The chemical problem at this site is to cover a largely nonpolar surface while accommodating the charges around it. The target, a bacterial 4Fe-4S ferredoxin-type domain-containing protein, presents proline-rich loops and a short helical stretch, and the binder is a 90-residue helical minibinder. All structures and outcomes here are model predictions, not experimental measurements.

Target sequence: MEPSEKGKGTWEGVPREEIPWFPHILDDLCDGCEACVKFCSFGVYEYDERTNKVKVANPFNCVVRCSGCAAKCEPKAIVFPPLEILETFRKR

Starting binder: SPKSAREIMIEEMLKFIKEKDGVKLILFITLIITALEENSKRIRDKRIKKAARIFKKYPDKLRKFLIKLIKENGSKDVIEIIKKILKYAN

A model of the two together, with the target as the first chain:
Amino acid sequence: MEPSEKGKGTWEGVPREEIPWFPHILDDLCDGCEACVKFCSFGVYEYDERTNKVKVANPFNCVVRCSGCAAKCEPKAIVFPPLEILETFRKR
Amino acid sequence: SPKSAREIMIEEMLKFIKEKDGVKLILFITLIITALEENSKRIRDKRIKKAARIFKKYPDKLRKFLIKLIKENGSKDVIEIIKKILKYAN
Repeated sequence: MEPSEKGKGTWEGVPREEIPWFPHILDDLCDGCEACVKFCSFGVYEYDERTNKVKVANPFNCVVRCSGCAAKCEPKAIVFPPLEILETFRKR
Repeated sequence: SPKSAREIMIEEMLKFIKEKDGVKLILFITLIITALEENSKRIRDKRIKKAARIFKKYPDKLRKFLIKLIKENGSKDVIEIIKKILKYAN
């Protein structure tokens, strides 16, 4: 498996799709402002016209360890798993 | 030394990674962890309500996880969140 420009491929020798590092959006808090869509240059988010809220359309485009979009989300609708989850994927 | 609630939750989260619905199970634990760290009552409650909706979808598996968490480290804050999850899931 080879790296890709969108963060696909591998992370420290592990296939990206096996690493559950990506944001989760809490619908009850999301106001549809699209700050996360505009902030994220990796195309993780898309606006959903059906709900008028943002969805995580491409979770594996998220760069492992990156969580800067959560700070841009004023209603605090975005959560990430703890960084410690990544320790089991690191090679020795 | 005894494991913290956070350590127990991370260990159980790692077991869920390879499950068919692992993303939802990981989110359930993430919501508990982030609720414990959240000072805003409103945001904390929204995280607990979402966790309850996930609990309703996987009640047998997530009940086993909650029992394990209580048995190994049932701090007051952890028990309070679990009670709210079960209340909202009812």

The starting binder's helix 1 lies against target P82, E84, I85 and T88. Helix 2 crosses the loops around target H24 and P81, and helix 3 meets target L26, D28, L29 and K76. Each mutant is made from the baseline, meaning the best design so far, and compared with it. Mutations are always in the binder.

### Mutant 1: I10L and K18R

As far as binding goes, I10L with K18R is predicted to be strongly detrimental. Leucine keeps isoleucine's packing against target P82 and E84. K18 has no stable contact, whereas R18 sits near target R92. Repulsion between the arginines may be responsible, though neither mutation is tested alone.

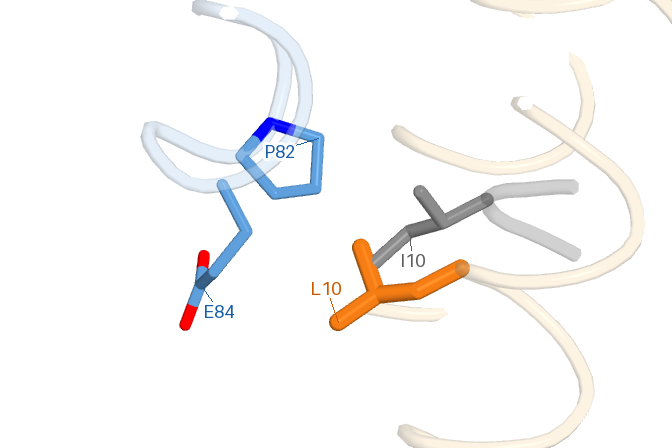
I10L beside target P82 and E84, with the old side chain gray, the new one orange and target residues blue. These views use one predicted model apiece and draw its polar contacts as dashes; the text follows the consensus of the predictions, so the two can differ.

### Mutant 2: I43T and R53Y

I43T with R53Y makes for a much worse predicted binder. In the baseline, helix 3 uses I43 to pack against target L29 and K76, and R53 to form a salt bridge with target D28. The mutations remove nonpolar bulk and a complementary charge, but the mutant cannot be placed reliably, so its contacts are unknown.

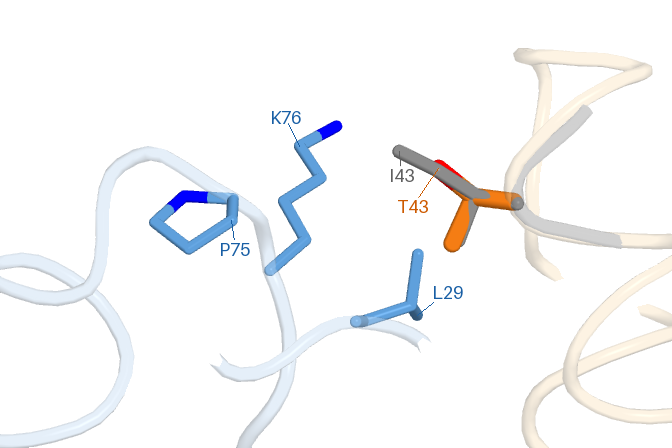
I43T overlaid on the baseline pose, near target L29, P75 and K76.

### Mutant 3: L31I and E38K

In the modelling, L31I with E38K appears to compromise binding severely. The binder shifts, and residue 31 in helix 2 trades target L26 for P20, H24 and P81. Loop residue 38 loses its salt bridge to target K76, while helix 1 loses packing on target P82 and I85. Either the changed branching or the reversed charge could drive this.

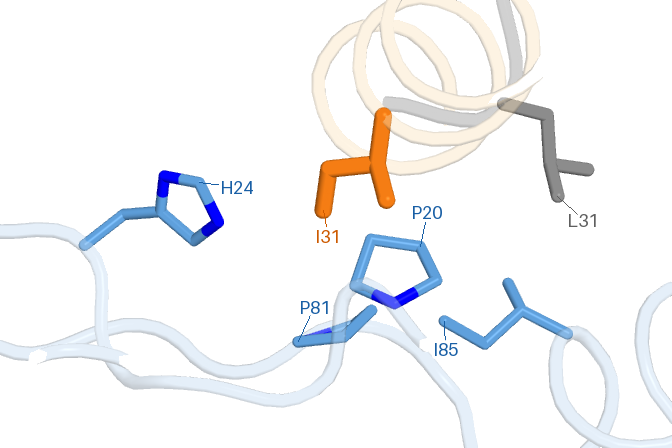
L31I near target P20, H24, P81 and I85, with the old binder overlaid on the new pose.

### Mutant 4: T30S and K50N

Under T30S and K50N, the interface is predicted to become stronger. T30 packs on target V79 and P81, whereas serine only grazes that loop. In helix 3, N50 keeps lysine's packing on target L26 and adds a hydrogen bond to target D28, a plausible but unisolated source of the gain. This becomes the baseline.

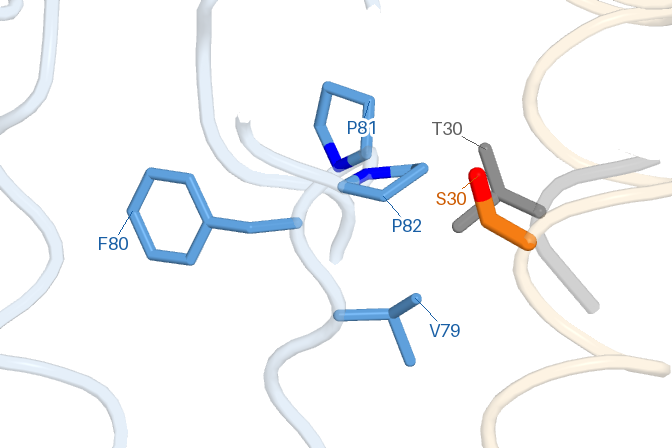
T30S beside target V79, F80, P81 and P82.

### Mutant 5: I10K and R47N

For binding, I10K with R47N is predicted to be very harmful. Lysine puts a charge where I10 packs against target P82 and E84, and asparagine may be too short to replace R47's hydrogen bond to the target K76 backbone. Both explanations are tentative, since no trustworthy pose emerges.

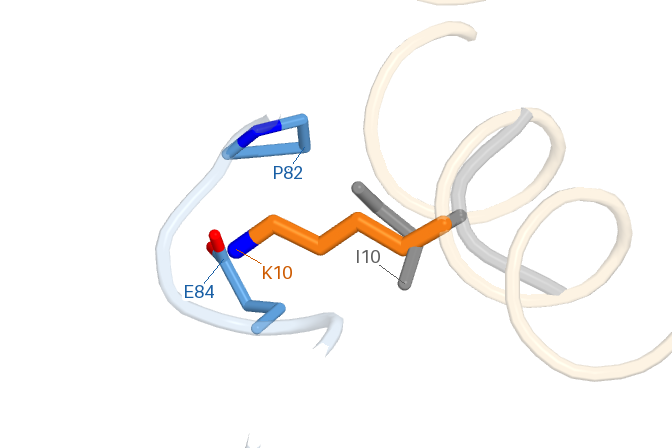
I10K overlaid on the baseline pose, near target P82 and E84.

### Mutant 6: L27A and E38L

L27A with E38L gives a far worse predicted binder. Alanine in helix 2 still touches target H24 but no longer reaches V79, and L38 gives up the salt bridge to target K76. The binder moves, with M13 and L14 leaving target I85 and L14 settling on target P20 and F89. The new packing apparently fails to compensate.

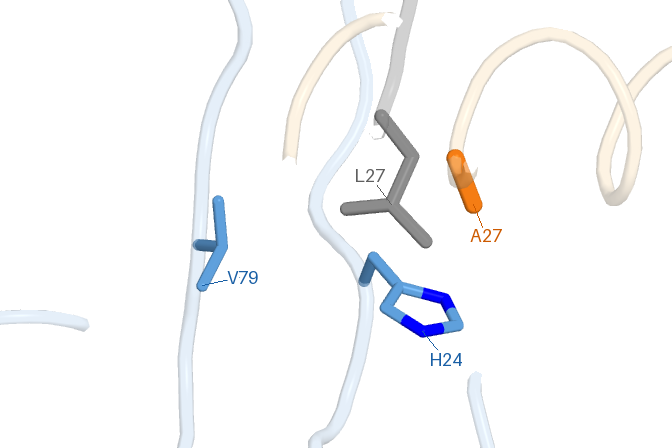
L27A beside target H24 and V79.

### Mutant 7: R47Y

In the modelling, R47Y appears to boost binding. Tyrosine preserves arginine's hydrogen bond to the target K76 backbone and adds packing on target L26 and L29. An aromatic ring tipped with a hydroxyl seems well suited to nonpolar side chains beside an accessible backbone. Y47 joins the baseline.

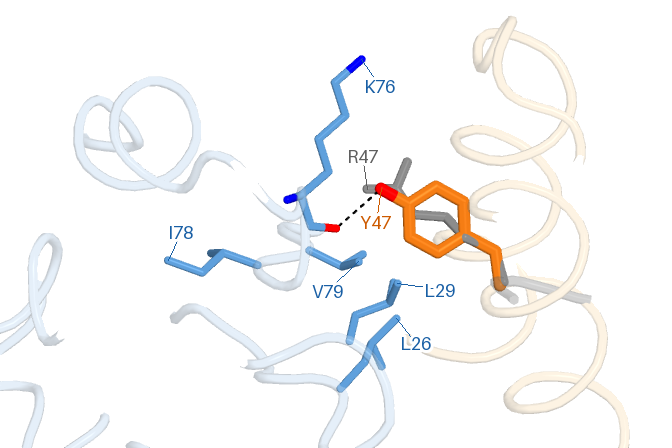
R47Y among target L26, L29, K76, I78 and V79.

### Mutant 8: I10E and M13E

With I10E and M13E, the interface is expected to become much weaker. Both originals pack on target P82. E10 loses that contact and puts its negative charge near target E84, while E13 loses methionine's contact with target I85. Binder L14 also leaves that isoleucine. Charge repulsion and the cost of burying carboxylates probably both contribute.

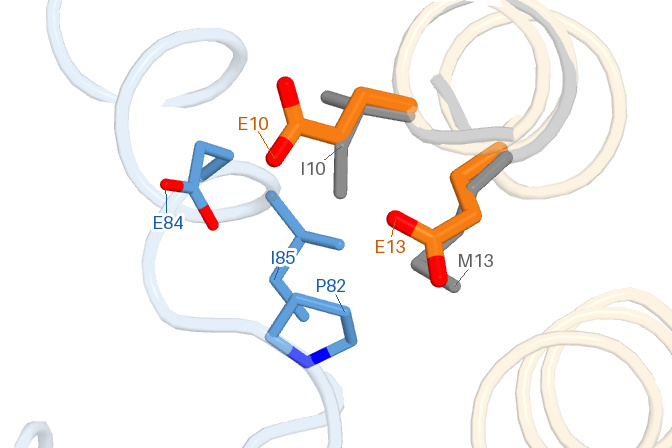
M13E and I10E facing target P82, E84 and I85.

### Mutant 9: E38K and R53Y

As far as binding goes, E38K with R53Y is predicted to be highly detrimental. K38 merely brushes its former salt-bridge partner, target K76, and Y53 has no lasting contact in place of arginine's pairing with target D28. Losing these attractions together probably outweighs the packing that Y47 gains on target V79.

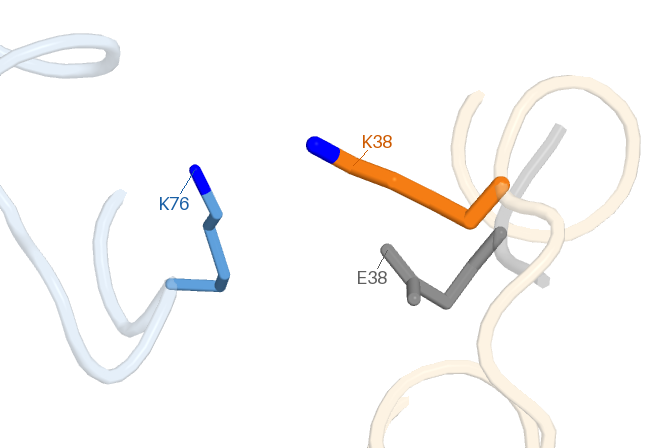
E38K beside target K76.

### Mutant 10: S30A and E38G

S30A with E38G makes for a worse predicted binder. Alanine, like serine, only skims target V79, F80 and P81, and it drops the light contact with P82. Glycine removes the salt bridge to target K76 and may loosen the binder's loop. Their shares of the loss cannot be separated.

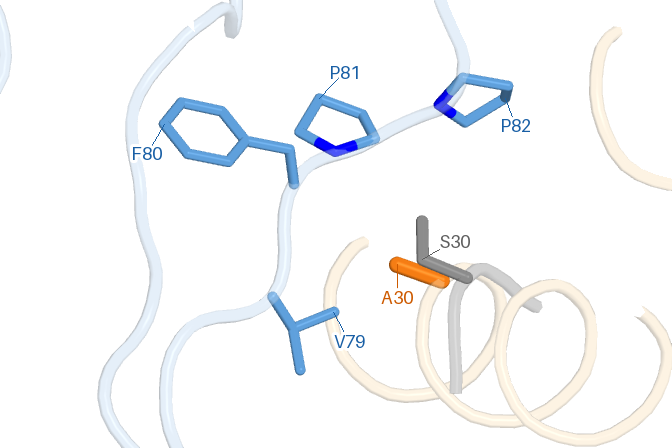
S30A beside target V79, F80, P81 and P82.

### Mutant 11: I43E

Computationally, I43E appears to compromise binding. Glutamate packs on target K76, as isoleucine does, but forms no salt bridge with it. The contacts explain little here. Possibly the carboxylate sheds water without gaining a charged partner in return.

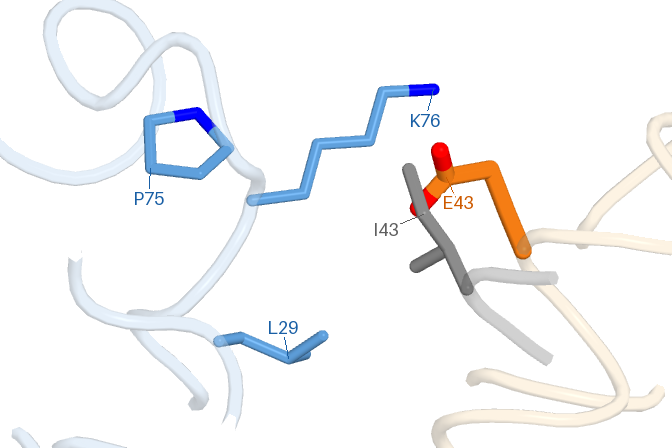
I43E near target L29, P75 and K76.

### Mutant 12: L31E

Under L31E, the modelled interface becomes weaker. Leucine packs on target L26, whereas glutamate makes only glancing contact with target L26 and V79. Binder N50 also loses its hydrogen bond to target D28. A charge seems a poor match for this hydrophobic patch.

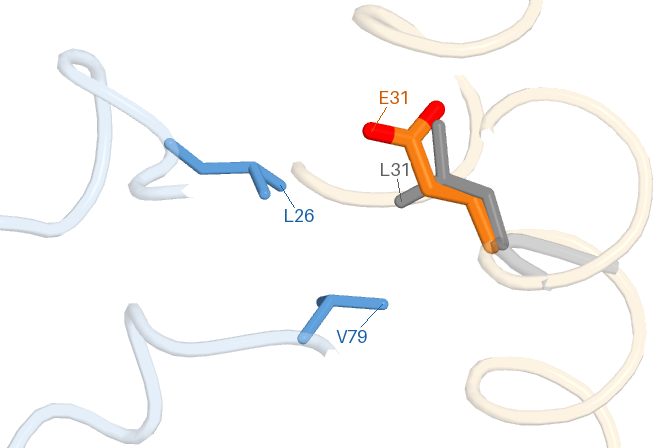
L31E beside target L26 and V79.

### Mutant 13: I26M and S30I

For binding, I26M with S30I is predicted to be beneficial. In helix 2, M26 keeps isoleucine's contact with target P20 and extends to P81. I30 replaces serine's light touch with packing on target H24, V79, F80 and P81. Target F89 now meets binder L14 instead of I17. Fuller hydrophobic coverage likely explains the gain, and both mutations enter the baseline.

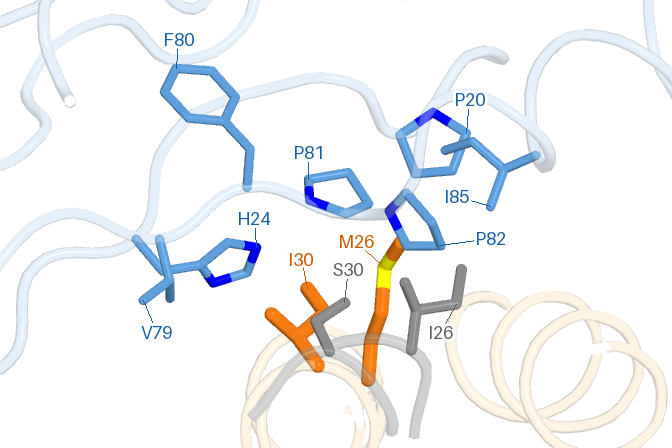
S30I and I26M among target P20, H24, V79, F80, P81, P82 and I85.

### Mutant 14: M26F and E38K

M26F with E38K makes for an essentially unchanged predicted binder, so the baseline stays. Phenylalanine covers target P20 and P81 just as methionine does, while K38 loses the salt bridge to target K76. Either that bridge is dispensable in this better-packed design, or the aromatic ring offsets its loss.

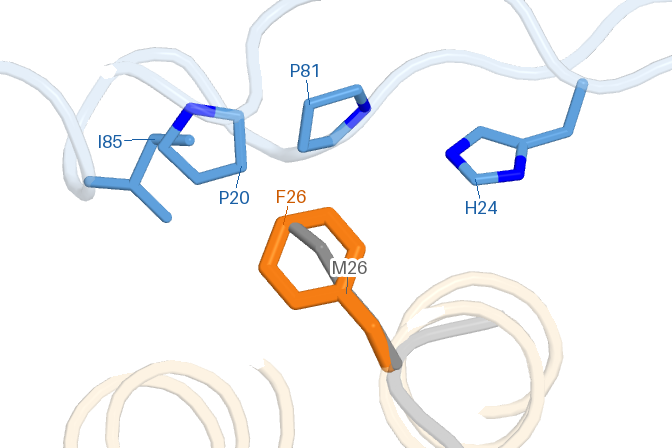
M26F near target P20, H24, P81 and I85.

### Mutant 15: M26A and N50I

In the modelling, M26A with N50I appears neutral and is not retained. Alanine gives up methionine's contacts with target P20 and P81. I50 exchanges asparagine's hydrogen bond for broader packing across target L26, D28 and L29. The effects may cancel, or both may be small.

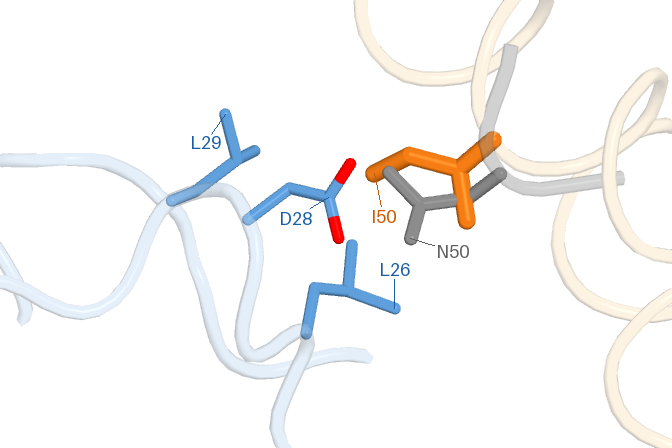
N50I beside target L26, D28 and L29.

### Mutant 16: E38W and Y47L

Under E38W and Y47L, the predicted interface becomes far weaker. Tryptophan rests against target K76 but cannot pair with its charge. L47 hardly reaches tyrosine's packing partners, target L26 and V79, and loses the hydrogen bond to the target K76 backbone. Binder M26 also leaves target P81. Losing tyrosine's reach and hydroxyl plausibly contributes.

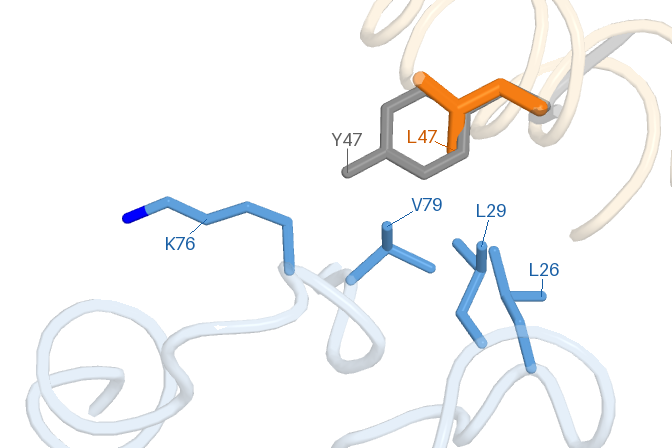
Y47L near target L26, L29, K76 and V79.

### Mutant 17: I10L and L14V

As far as binding goes, I10L with L14V is predicted to be neutral, and the baseline stands. L10 matches isoleucine's packing on target P82, E84 and I85. The shorter V14 keeps target T88 but loses I85 and F89 at little apparent cost. Tolerance of L10 here makes K18R the likelier culprit in mutant 1, although the backgrounds differ.

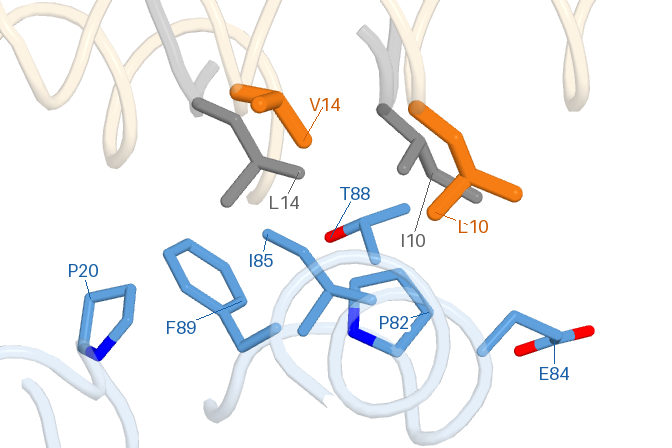
I10L and L14V near target P20, P82, E84, I85, T88 and F89.

### Mutant 18: M26R and Y47F

M26R with Y47F yields a worse predicted binder. Arginine only grazes target P20 and F22, giving up methionine's packing on the prolines, and binder I30 loses target H24. F47 still packs on target L26 and V79 but lacks the hydroxyl that bonds to the K76 backbone. Either mutation could account for the decline.

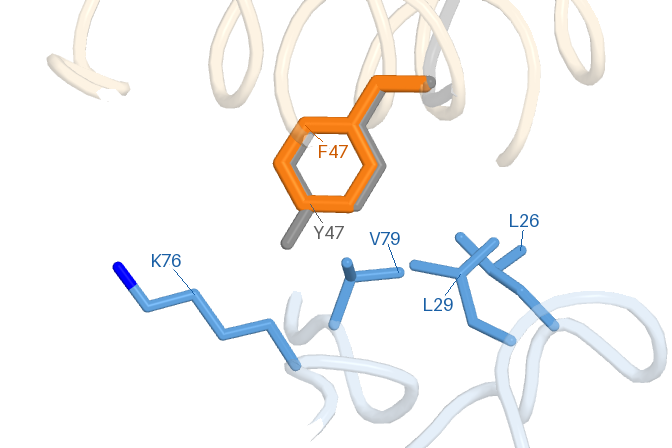
Y47F near target L26, L29, K76 and V79.

### Mutant 19: R6Q and I33M

Computationally, R6Q with I33M appears neutral for binding and is not carried forward. In helix 1, glutamine turns the salt bridge with target E84 into a hydrogen bond. In helix 2, methionine preserves isoleucine's packing on target P82. Each seems to fill its predecessor's role adequately, although binder L14 loses contact with target I85.

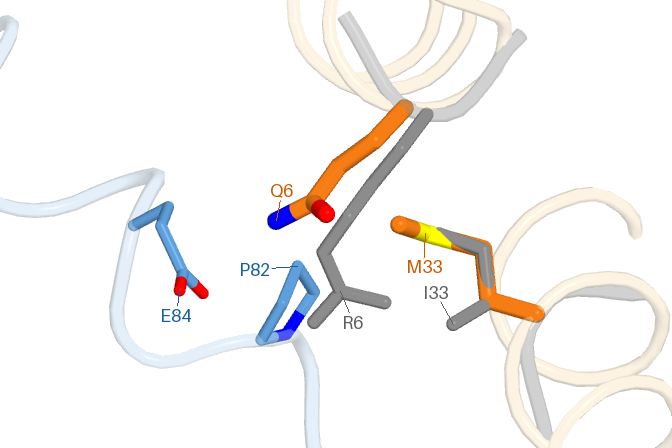
R6Q and I33M beside target P82 and E84.

### What the target asks of a binder

The best design is mutant 13, which differs from the start by I26M, T30I, R47Y and K50N. It is predicted to bind far better than the starting binder, with a confidently modelled interface.

Final binder: SPKSAREIMIEEMLKFIKEKDGVKLMLFIILIITALEENSKRIRDKYIKNAARIFKKYPDKLRKFLIKLIKENGSKDVIEIIKKILKYAN

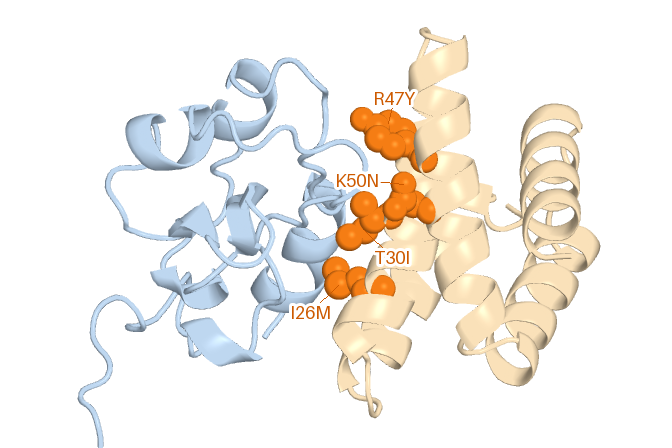
The final complex, with the target pale blue, the binder pale orange and side chains that differ from the start as orange spheres.

The predictions favor a continuous hydrophobic face. Binder positions 10, 13 and 14 cover the region around target P82 and I85, while 26, 27, 30, 31 and 33 cover the loops. Isoleucine suits position 30, and methionine or phenylalanine suits 26, although alanine there is tolerated alongside N50I.

On helix 3, the clearest preference is tyrosine at 47, which combines packing with a hydrogen bond to the target K76 backbone. Isoleucine is preferred to glutamate at 43, and asparagine or isoleucine can serve at 50.

At the rim, the predictions favor keeping R53 opposite target D28, although it is never changed alone, and a hydrogen-bond donor at 6 opposite target E84. E38 is a sensible partner for target K76, but is not indispensable in every combination.

Above all, avoid charges within the packed face. Glutamate at 31 or 43 lowers predicted binding by itself, and every paired mutant with a charge at 10, 13 or 26 also fares worse. Be wary, too, of placing like charges near target E84 or R92.